# Mutating a nanobody against frataxin

The surface this nanobody covers on frataxin from Pleistophoridae is made up of a helical stretch near the end of the chain, a bit of strand and several neighbouring loops.

Target sequence: MLQKIADQRSYLTAAHNTLTALEKKLDNDYGEIEHNNNVIEYTVDGVGRYVVSRQPSVMELWVSSPITGPSKFGMVEKKFVEKKNGMEIMKYFEMEMERIKRMLGNR

Starting nanobody: QVQLQESGGGLVQAGGSLRLSCAVSGISASKLITYWYRQAPGKQRELVAIITILLLTKYADSAKGRFTISRDNTKNTVYLQMDNLKPEDTAVYYCNADNSYGSYWGQGTQVTVSS

The two are predicted to dock like this:
């Protein structure tokens, strides 16, 4: 019980820090960001809407991409990585931003 | 090992049609974002069309209304249907695709549109 409470507190802190950093990255000219307590929505006209949500019951962050579909990121040492490929969520969004630029005609 | 191989290029009269194929091996084409690029002699390579994993499509202005990108998962192939071809469509056409592991290119197929 005490370990599970400590793990959840660690998750909530890491998730908050990660979503804060992501919000800064998505505060850009390509789209419009909206953040509430549990969800970031990032909407790019002509591409679609990203949804990033906290999933504390499994200590994950979940992303829905209009380009690549759903991805799930588990916490490893205060960072969030996709189990299948080890990609950290911030790097994932760097790749998604390049795809957005291509779709908007910026290559 | 992911490989892309284009085919279907050739010589065609203006107003004609061609269908280019990008055969994908080593991975399901449904797991790739696929692009068609073209490069005419002396010009920069330009993006022609995109098909996403979720089948969203986008086209360059020069291709809209004439070209259609599609994916056939049973044949593991992405197509570019090119209709009402013009001499300015003459170029080498390249299939490009990416995923979280890398970006992959075909070798190109020549399309020549005679007037």
């Amino acid at each position: 019980m005490l370990q599970k409470i400590a793990d959840q507190r660690s998750y909530l802190t890491a998730a908050h820090n990660t979503l804060t950093a992501l919000e800064k990255k998505l505060d850009n000219d390509y789209g419009e960001i909206e953040h509430n307590n549990n969800v970031i929505e990032y909407t790019v006209d002509g591409v679609g809407r990203y949804v990033v949500s906290r999933q504390p019951s499994v200590m994950e962050l979940w992303v829905s991409s209009p380009i690549t579909g759903p991805s799930k990121f588990g916490m490893v040492e205060k960072k969030f990585v996709e189990k299948k490929n080890g990609m950290e969520i911030m790097k994932y969004f760097e790749m998604e931003m390049e795809r957005i630029k291509r779709m908007l005609g910026n290559r | 090992q992911v490989q892309l191989q284009e085919s279907g290029g050739g010589l065609v009269q203006a107003g004609g049609s061609l269908r280019l194929s990008c055969a994908v091996s080593g991975i399901s084409a449904s797991k790739l974002i696929t692009y068609w690029y073209r490069q005419a002699p002396g010009k920069q390579r330009e993006l022609v069309a995109i098909i996403t994993i979720l089948l969203l499509t986008k086209y360059a202005d020069s291709a809209k209304g004439r070209f259609t990108i599609s994916r056939d998962n049973t044949k593991n192939t992405v197509y570019l249907q090119m209709d009402n071809l013009k001499p300015e469509d003459t170029a080498v056409y390249y299939c490009n695709a990416d995923n979280s592991y890398g970006s992959y290119w075909g070798q190109g197929t020549q399309v020549t549109v005679s007037s």

Residues are numbered sequentially along each chain, not by an antibody scheme. All structures and binding effects here are computed rather than measured. Each mutant is compared with the working design, the best so far, and its mutations are dropped unless stated otherwise. Mutations always belong to the binder.

## I33Y and D98E

If the starting design acquires I33Y and D98E, which way does predicted binding move?

Result: Sharply downward. Binder I33 in CDR1 rests against target I67 and R99, while D98 in CDR3 forms salt bridges with target R99 and R102. The mutant cannot be placed reliably on the target. Tyrosine may be too bulky, but this pair cannot separate the two effects.

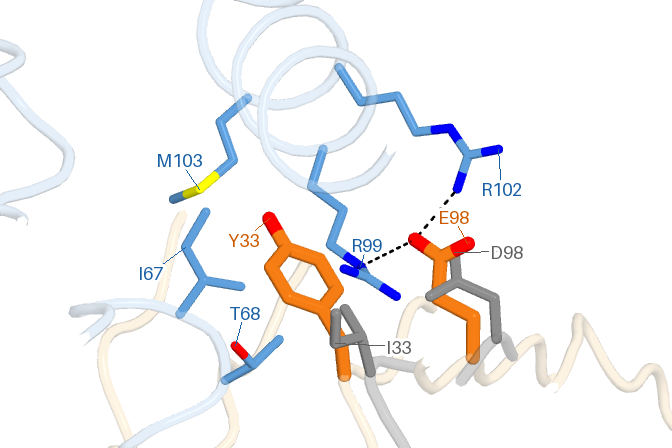
I33Y and D98E near target I67, R99 and R102, with old side chains gray, new ones orange and target residues blue. Dashes in these pictures mark polar contacts in a single prediction; the text counts only contacts that most of the models share.

## K58F

Is the K58F mutant predicted to bind worse than the working design?

Result: No, far better. In CDR2, lysine hydrogen-bonds to the backbone of target G46 and touches M103. Phenylalanine gives up that bond and settles against target V47 and M103, a greasy patch that probably suits a ring better than a charge. Other contacts shift, and binder Y101 gains a hydrogen bond to the backbone of target K84. K58F joins the working design.

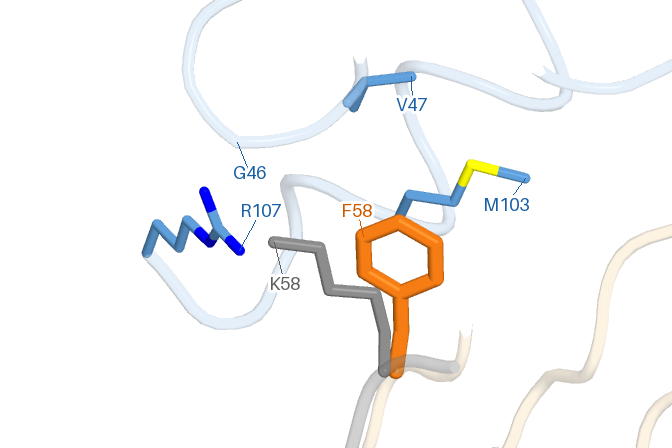
K58F with target G46, V47 and M103.

## F58W

What happens to predicted affinity when F58W is introduced?

Result: It falls steeply. No dependable binding arrangement emerges. Tryptophan is also aromatic, but may be too large for phenylalanine's place against target V47 and M103.

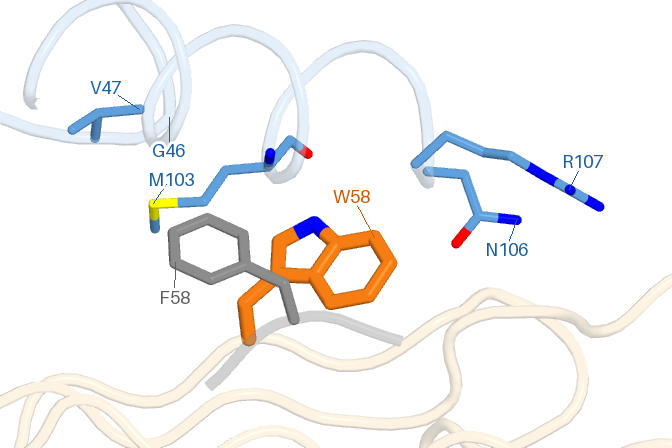
F58W with target V47 and M103.

## I53Y and S100T

Do I53Y and S100T leave modelled binding better or worse?

Result: Much worse. Binder I53 in CDR2 leans on target T68, while S100 in CDR3 hydrogen-bonds to target N85 and touches M87. Both mutations add bulk, and either could be why the modelled complex becomes uncertain.

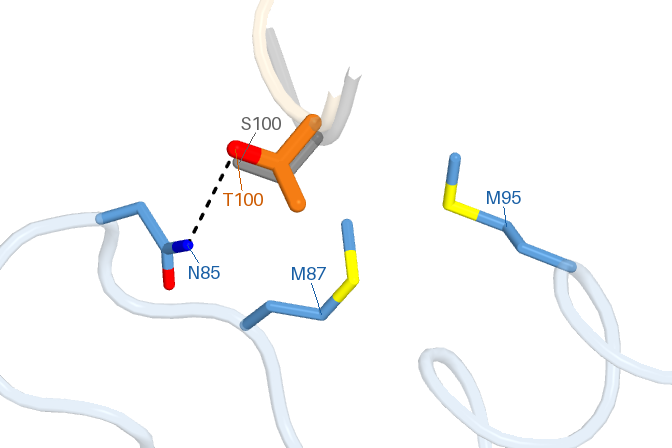
S100T with target N85, M87 and M95.

## Y101S and S103D

Would a mutant with Y101S and S103D be expected to beat the working design?

Result: No, it would fall far short. Serine at 101 loses tyrosine's contacts with target K84 and N85. Binder position 103, also in CDR3, goes from no lasting contact to grazing target R102, and binder N96 gains a hydrogen bond to that arginine. The contacts do not show which mutation is costly.

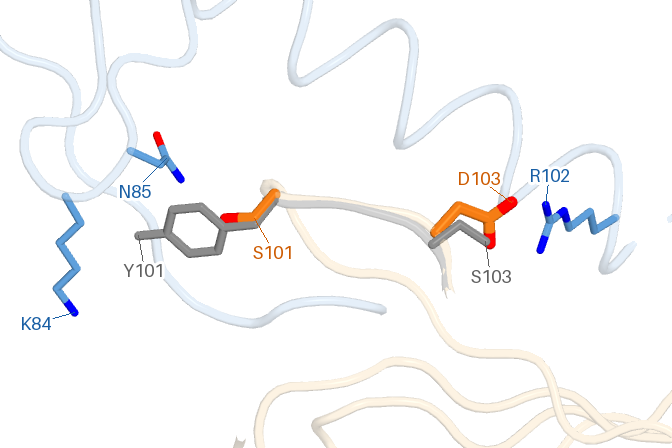
Y101S and S103D with target K84, N85 and R102.

## F58G

If the working design acquires F58G, where does predicted binding go?

Result: Far down. Glycine has no side chain to cover target V47 and M103. Binder I50 also loses touch with target R102, and L54 with I67, suggesting that the ring steadies CDR2.

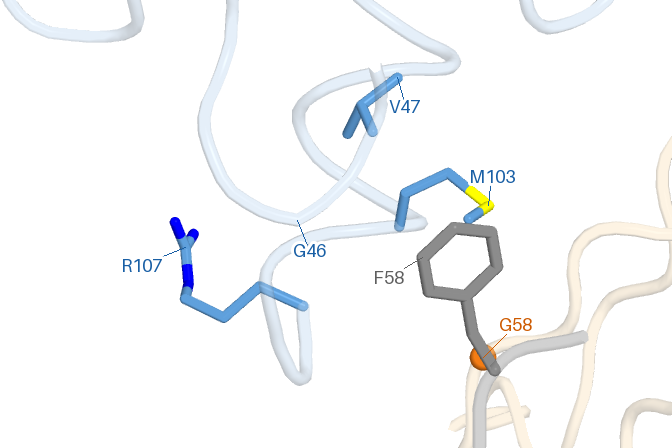
F58G with target V47 and M103.

## Y35M

Is the Y35M mutant a worse binder in the model?

Result: Yes, by a wide margin. Y35 in CDR1 both lies against target R102 and hydrogen-bonds to it. Methionine keeps the touch but not the bond, and binder D98 loses its salt bridge to target R99. Tyrosine may help organize this charged cluster.

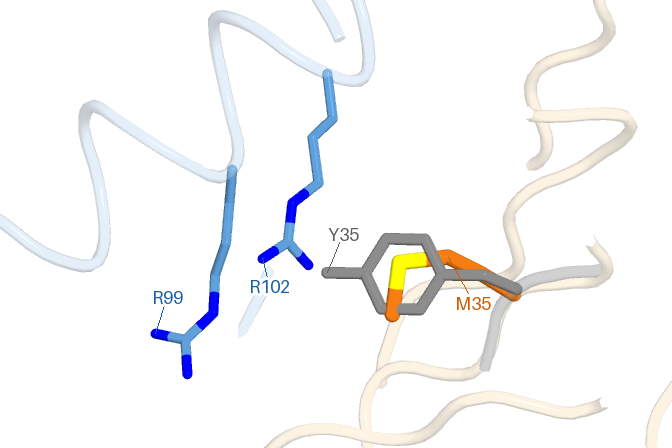
Y35M with target R99 and R102.

## F58D

What does F58D do to computed affinity?

Result: Affinity drops heavily. The model finds no convincing fit. A short, charged side chain is probably a poor partner for nonpolar target V47 and M103.

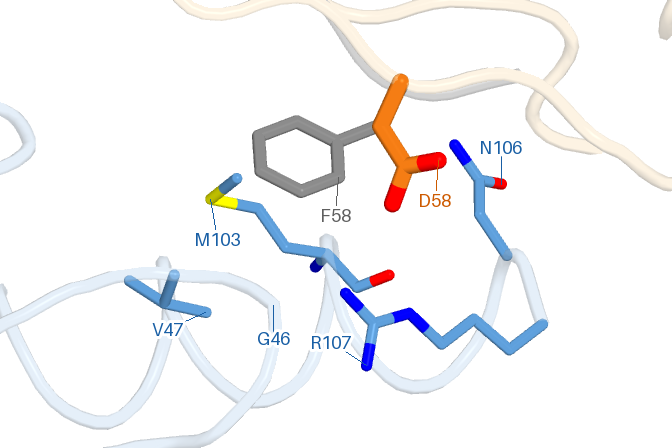
F58D with target V47 and M103.

## Y35F and Y101W

Is predicted binding better or worse with Y35F and Y101W?

Result: Far worse. F35 still meets target R102 but lacks the hydroxyl to bond with it, and the salt bridge from binder D98 to target R99 again disappears. W101 stays against target N85 but loses the bond to K84. The resemblance to Y35M points toward position 35, without isolating it.

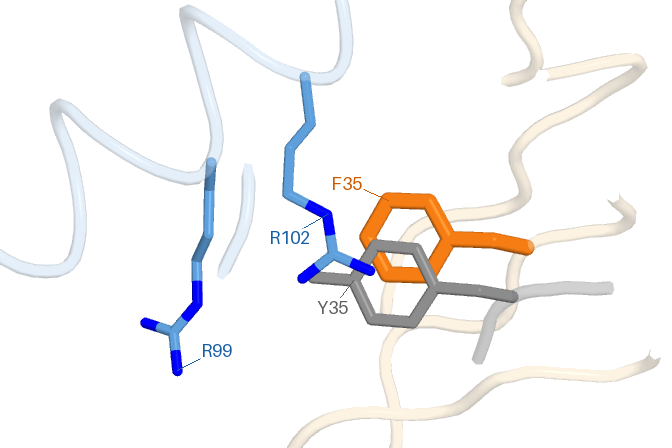
Y35F with target R99 and R102.

## Y101D

Would the Y101D mutant be expected to outperform the working design?

Result: Probably not; they are about even. Aspartate gives up tyrosine's contacts with target K84 and N85, so these appear dispensable. That casts some suspicion on S103D and Y35F in the earlier pairs.

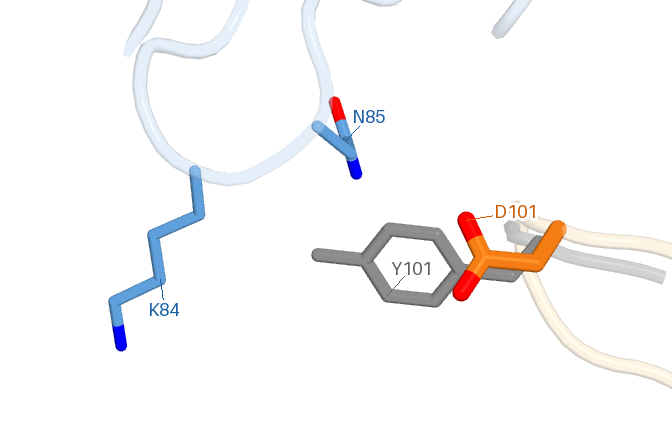
Y101D with target K84 and N85.

## Y35N

With Y35N, which direction does modelled binding take?

Result: Steeply downward. The binder has no trustworthy placement. Asparagine can form hydrogen bonds, but probably lacks the reach and broad face that tyrosine offers target R102.

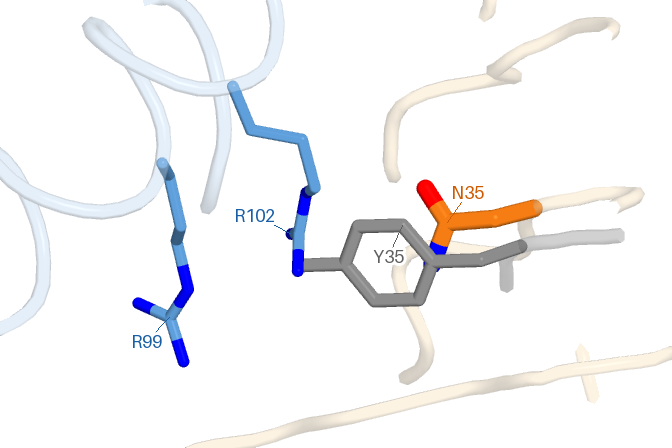
Y35N with target R99 and R102.

## F58Y

Is F58Y predicted to weaken binding?

Result: Yes, greatly. One added hydroxyl leaves the complex poorly defined. The site at target V47 and M103 may have neither room nor a partner for a polar tip.

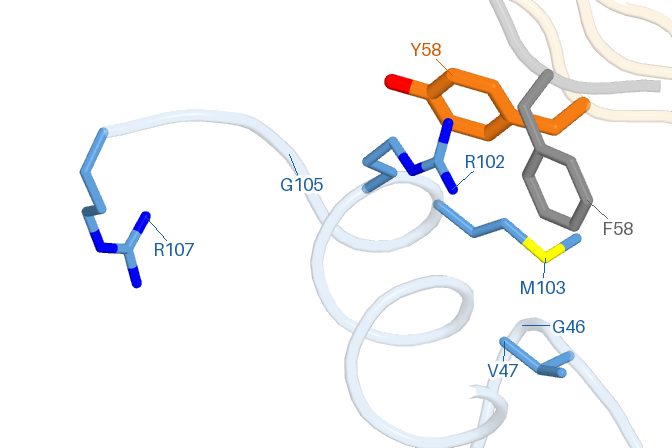
F58Y with target V47, R102 and M103.

## I33D

How does predicted affinity respond to I33D?

Result: It falls a long way. No credible complex is modelled. An acid near target R99 might seem attractive, but isoleucine also covers target I67, and that nonpolar contact probably matters more.

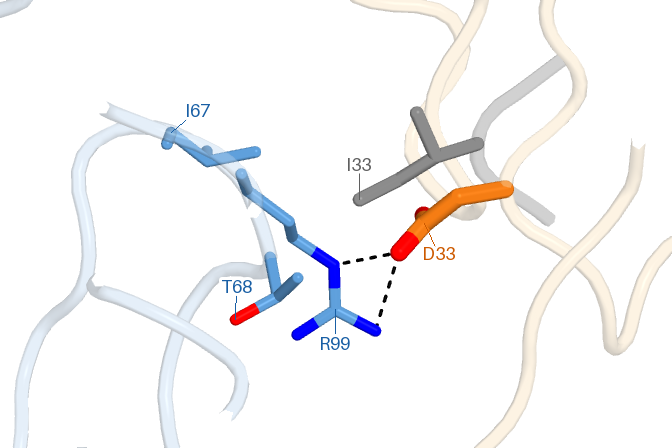
I33D with target I67, T68 and R99.

## L54M and Y59W

Do L54M and Y59W make computed binding better or worse?

Result: Neither; it looks about equal. In CDR2, L54 touches target P66 and I67. Methionine extends this to T68 and G69, and its backbone hydrogen-bonds to that of I67. Binder position 59 makes no lasting contact before or after. More contacts do not guarantee a better prediction.

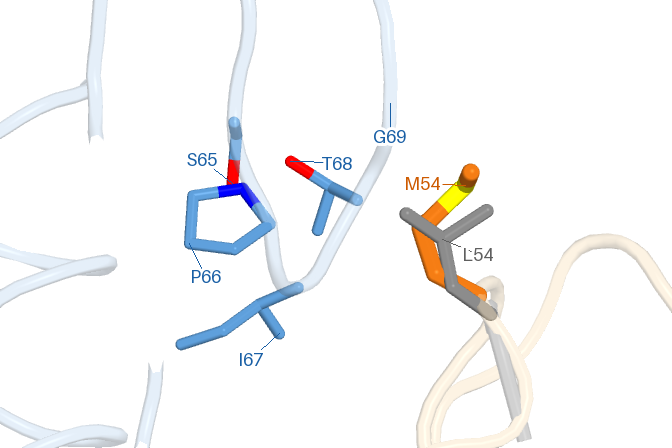
L54M with target P66, I67, T68 and G69.

## Y35R and Y101F

Would a mutant carrying Y35R and Y101F be predicted to beat the working design?

Result: No, it would trail badly. Its position on the target is unresolved. Arginine brings a positive charge toward target R102, a likelier cause than the hydroxyl lost at binder position 101, though neither mutation is tested alone.

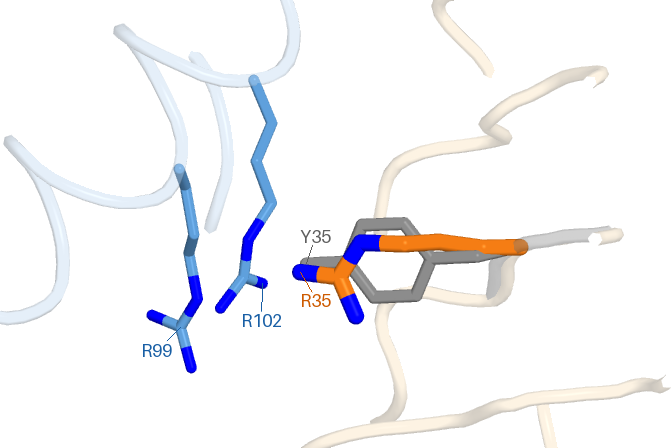
Y35R with target R99 and R102, the mutant laid onto the earlier design's pose.

## L54M and S100N

If the working design acquires L54M and S100N, which way does predicted binding move?

Result: Upward. M54 again runs along target P66 to G69, with the backbone bond to I67. Asparagine at 100 trades serine's hydrogen bond with target N85 for one with R99, keeps M87 and reaches M95. Since L54M brought no gain alongside Y59W, S100N may be the contributor, but it is never isolated. Both join the working design.

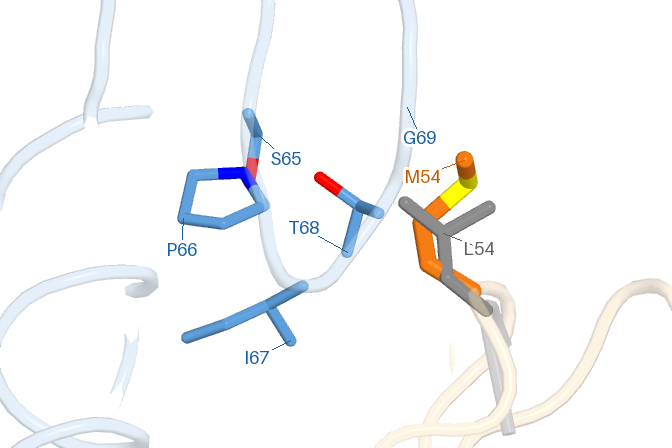
L54M with the target loop from S65 to G69.

## L56F

Is the L56F mutant expected to bind worse?

Result: Yes, much worse. Either side chain at this CDR2 position touches target P66, but with phenylalanine, binder M54 loses its contacts with target I67 and T68, including the backbone bond. The ring may push the loop out of place.

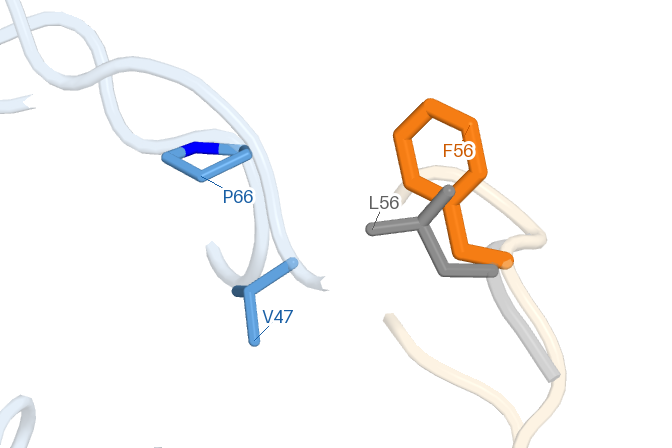
L56F with target V47 and P66.

## I50L

What happens to modelled affinity with I50L?

Result: It falls. Isoleucine in CDR2 touches target R102 and M103, whereas leucine reaches only M103. The two are the same size, so the position of the branch probably matters.

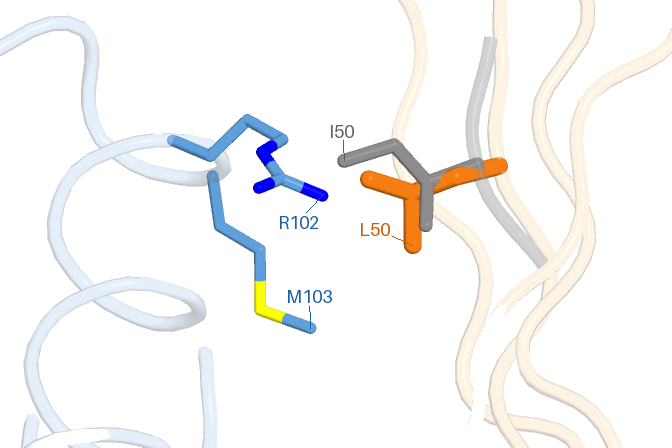
I50L with target R102 and M103.

## D98E

Does D98E leave predicted binding better or worse?

Result: Better. Glutamate forms the same salt bridges with target R99 and R102, so the contacts alone do not explain the gain; its extra length may ease the geometry. This suggests that I33Y sank the first mutant, although the background has since changed. D98E joins the working design.

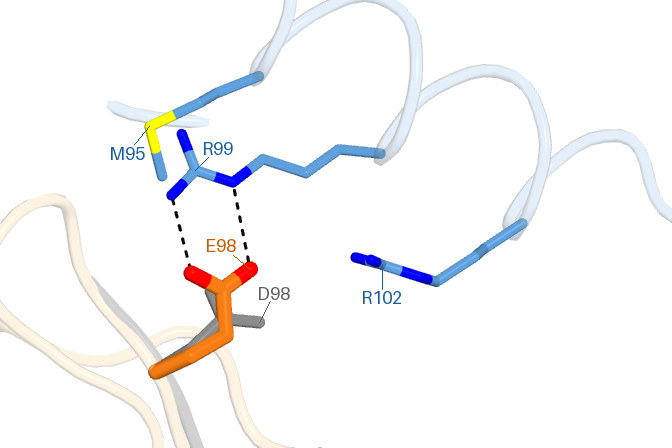
D98E with target M95, R99 and R102.

## The final design

The best design carries L54M, K58F, D98E and S100N. It is predicted to bind far better than the start, with a confidently modelled interface.

Final sequence: QVQLQESGGGLVQAGGSLRLSCAVSGISASKLITYWYRQAPGKQRELVAIITIMLLTFYADSAKGRFTISRDNTKNTVYLQMDNLKPEDTAVYYCNAENNYGSYWGQGTQVTVSS

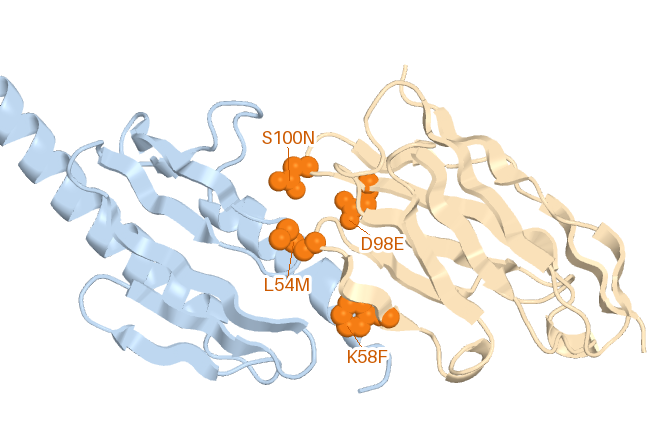
The final complex, with target pale blue, binder pale orange and side chains that differ from the start as orange spheres.

## What this target wants

At target R99 and R102, the predictions favor an acid at binder position 98, glutamate over aspartate, and a tyrosine at 35 that offers both a ring and a hydroxyl. Over target V47 and M103 they favor phenylalanine at 58, with isoleucine at 50 spanning R102 and M103.

Along the target loop from P66 to G69, they favor nonpolar, non-aromatic binder residues: I33, I53, M54 and L56, with 53 and 54 bonding backbone to backbone with target I67. M54 and N100, which bonds to target R99, are supported as a pair. Binder position 101 appears more forgiving.

The predictions argue against replacing binder Y35, putting an acid at 33, crowding 56 with a ring, or making 58 larger, more polar or empty. Even near-identical substitutes, such as F58Y and I50L, are predicted to cost binding.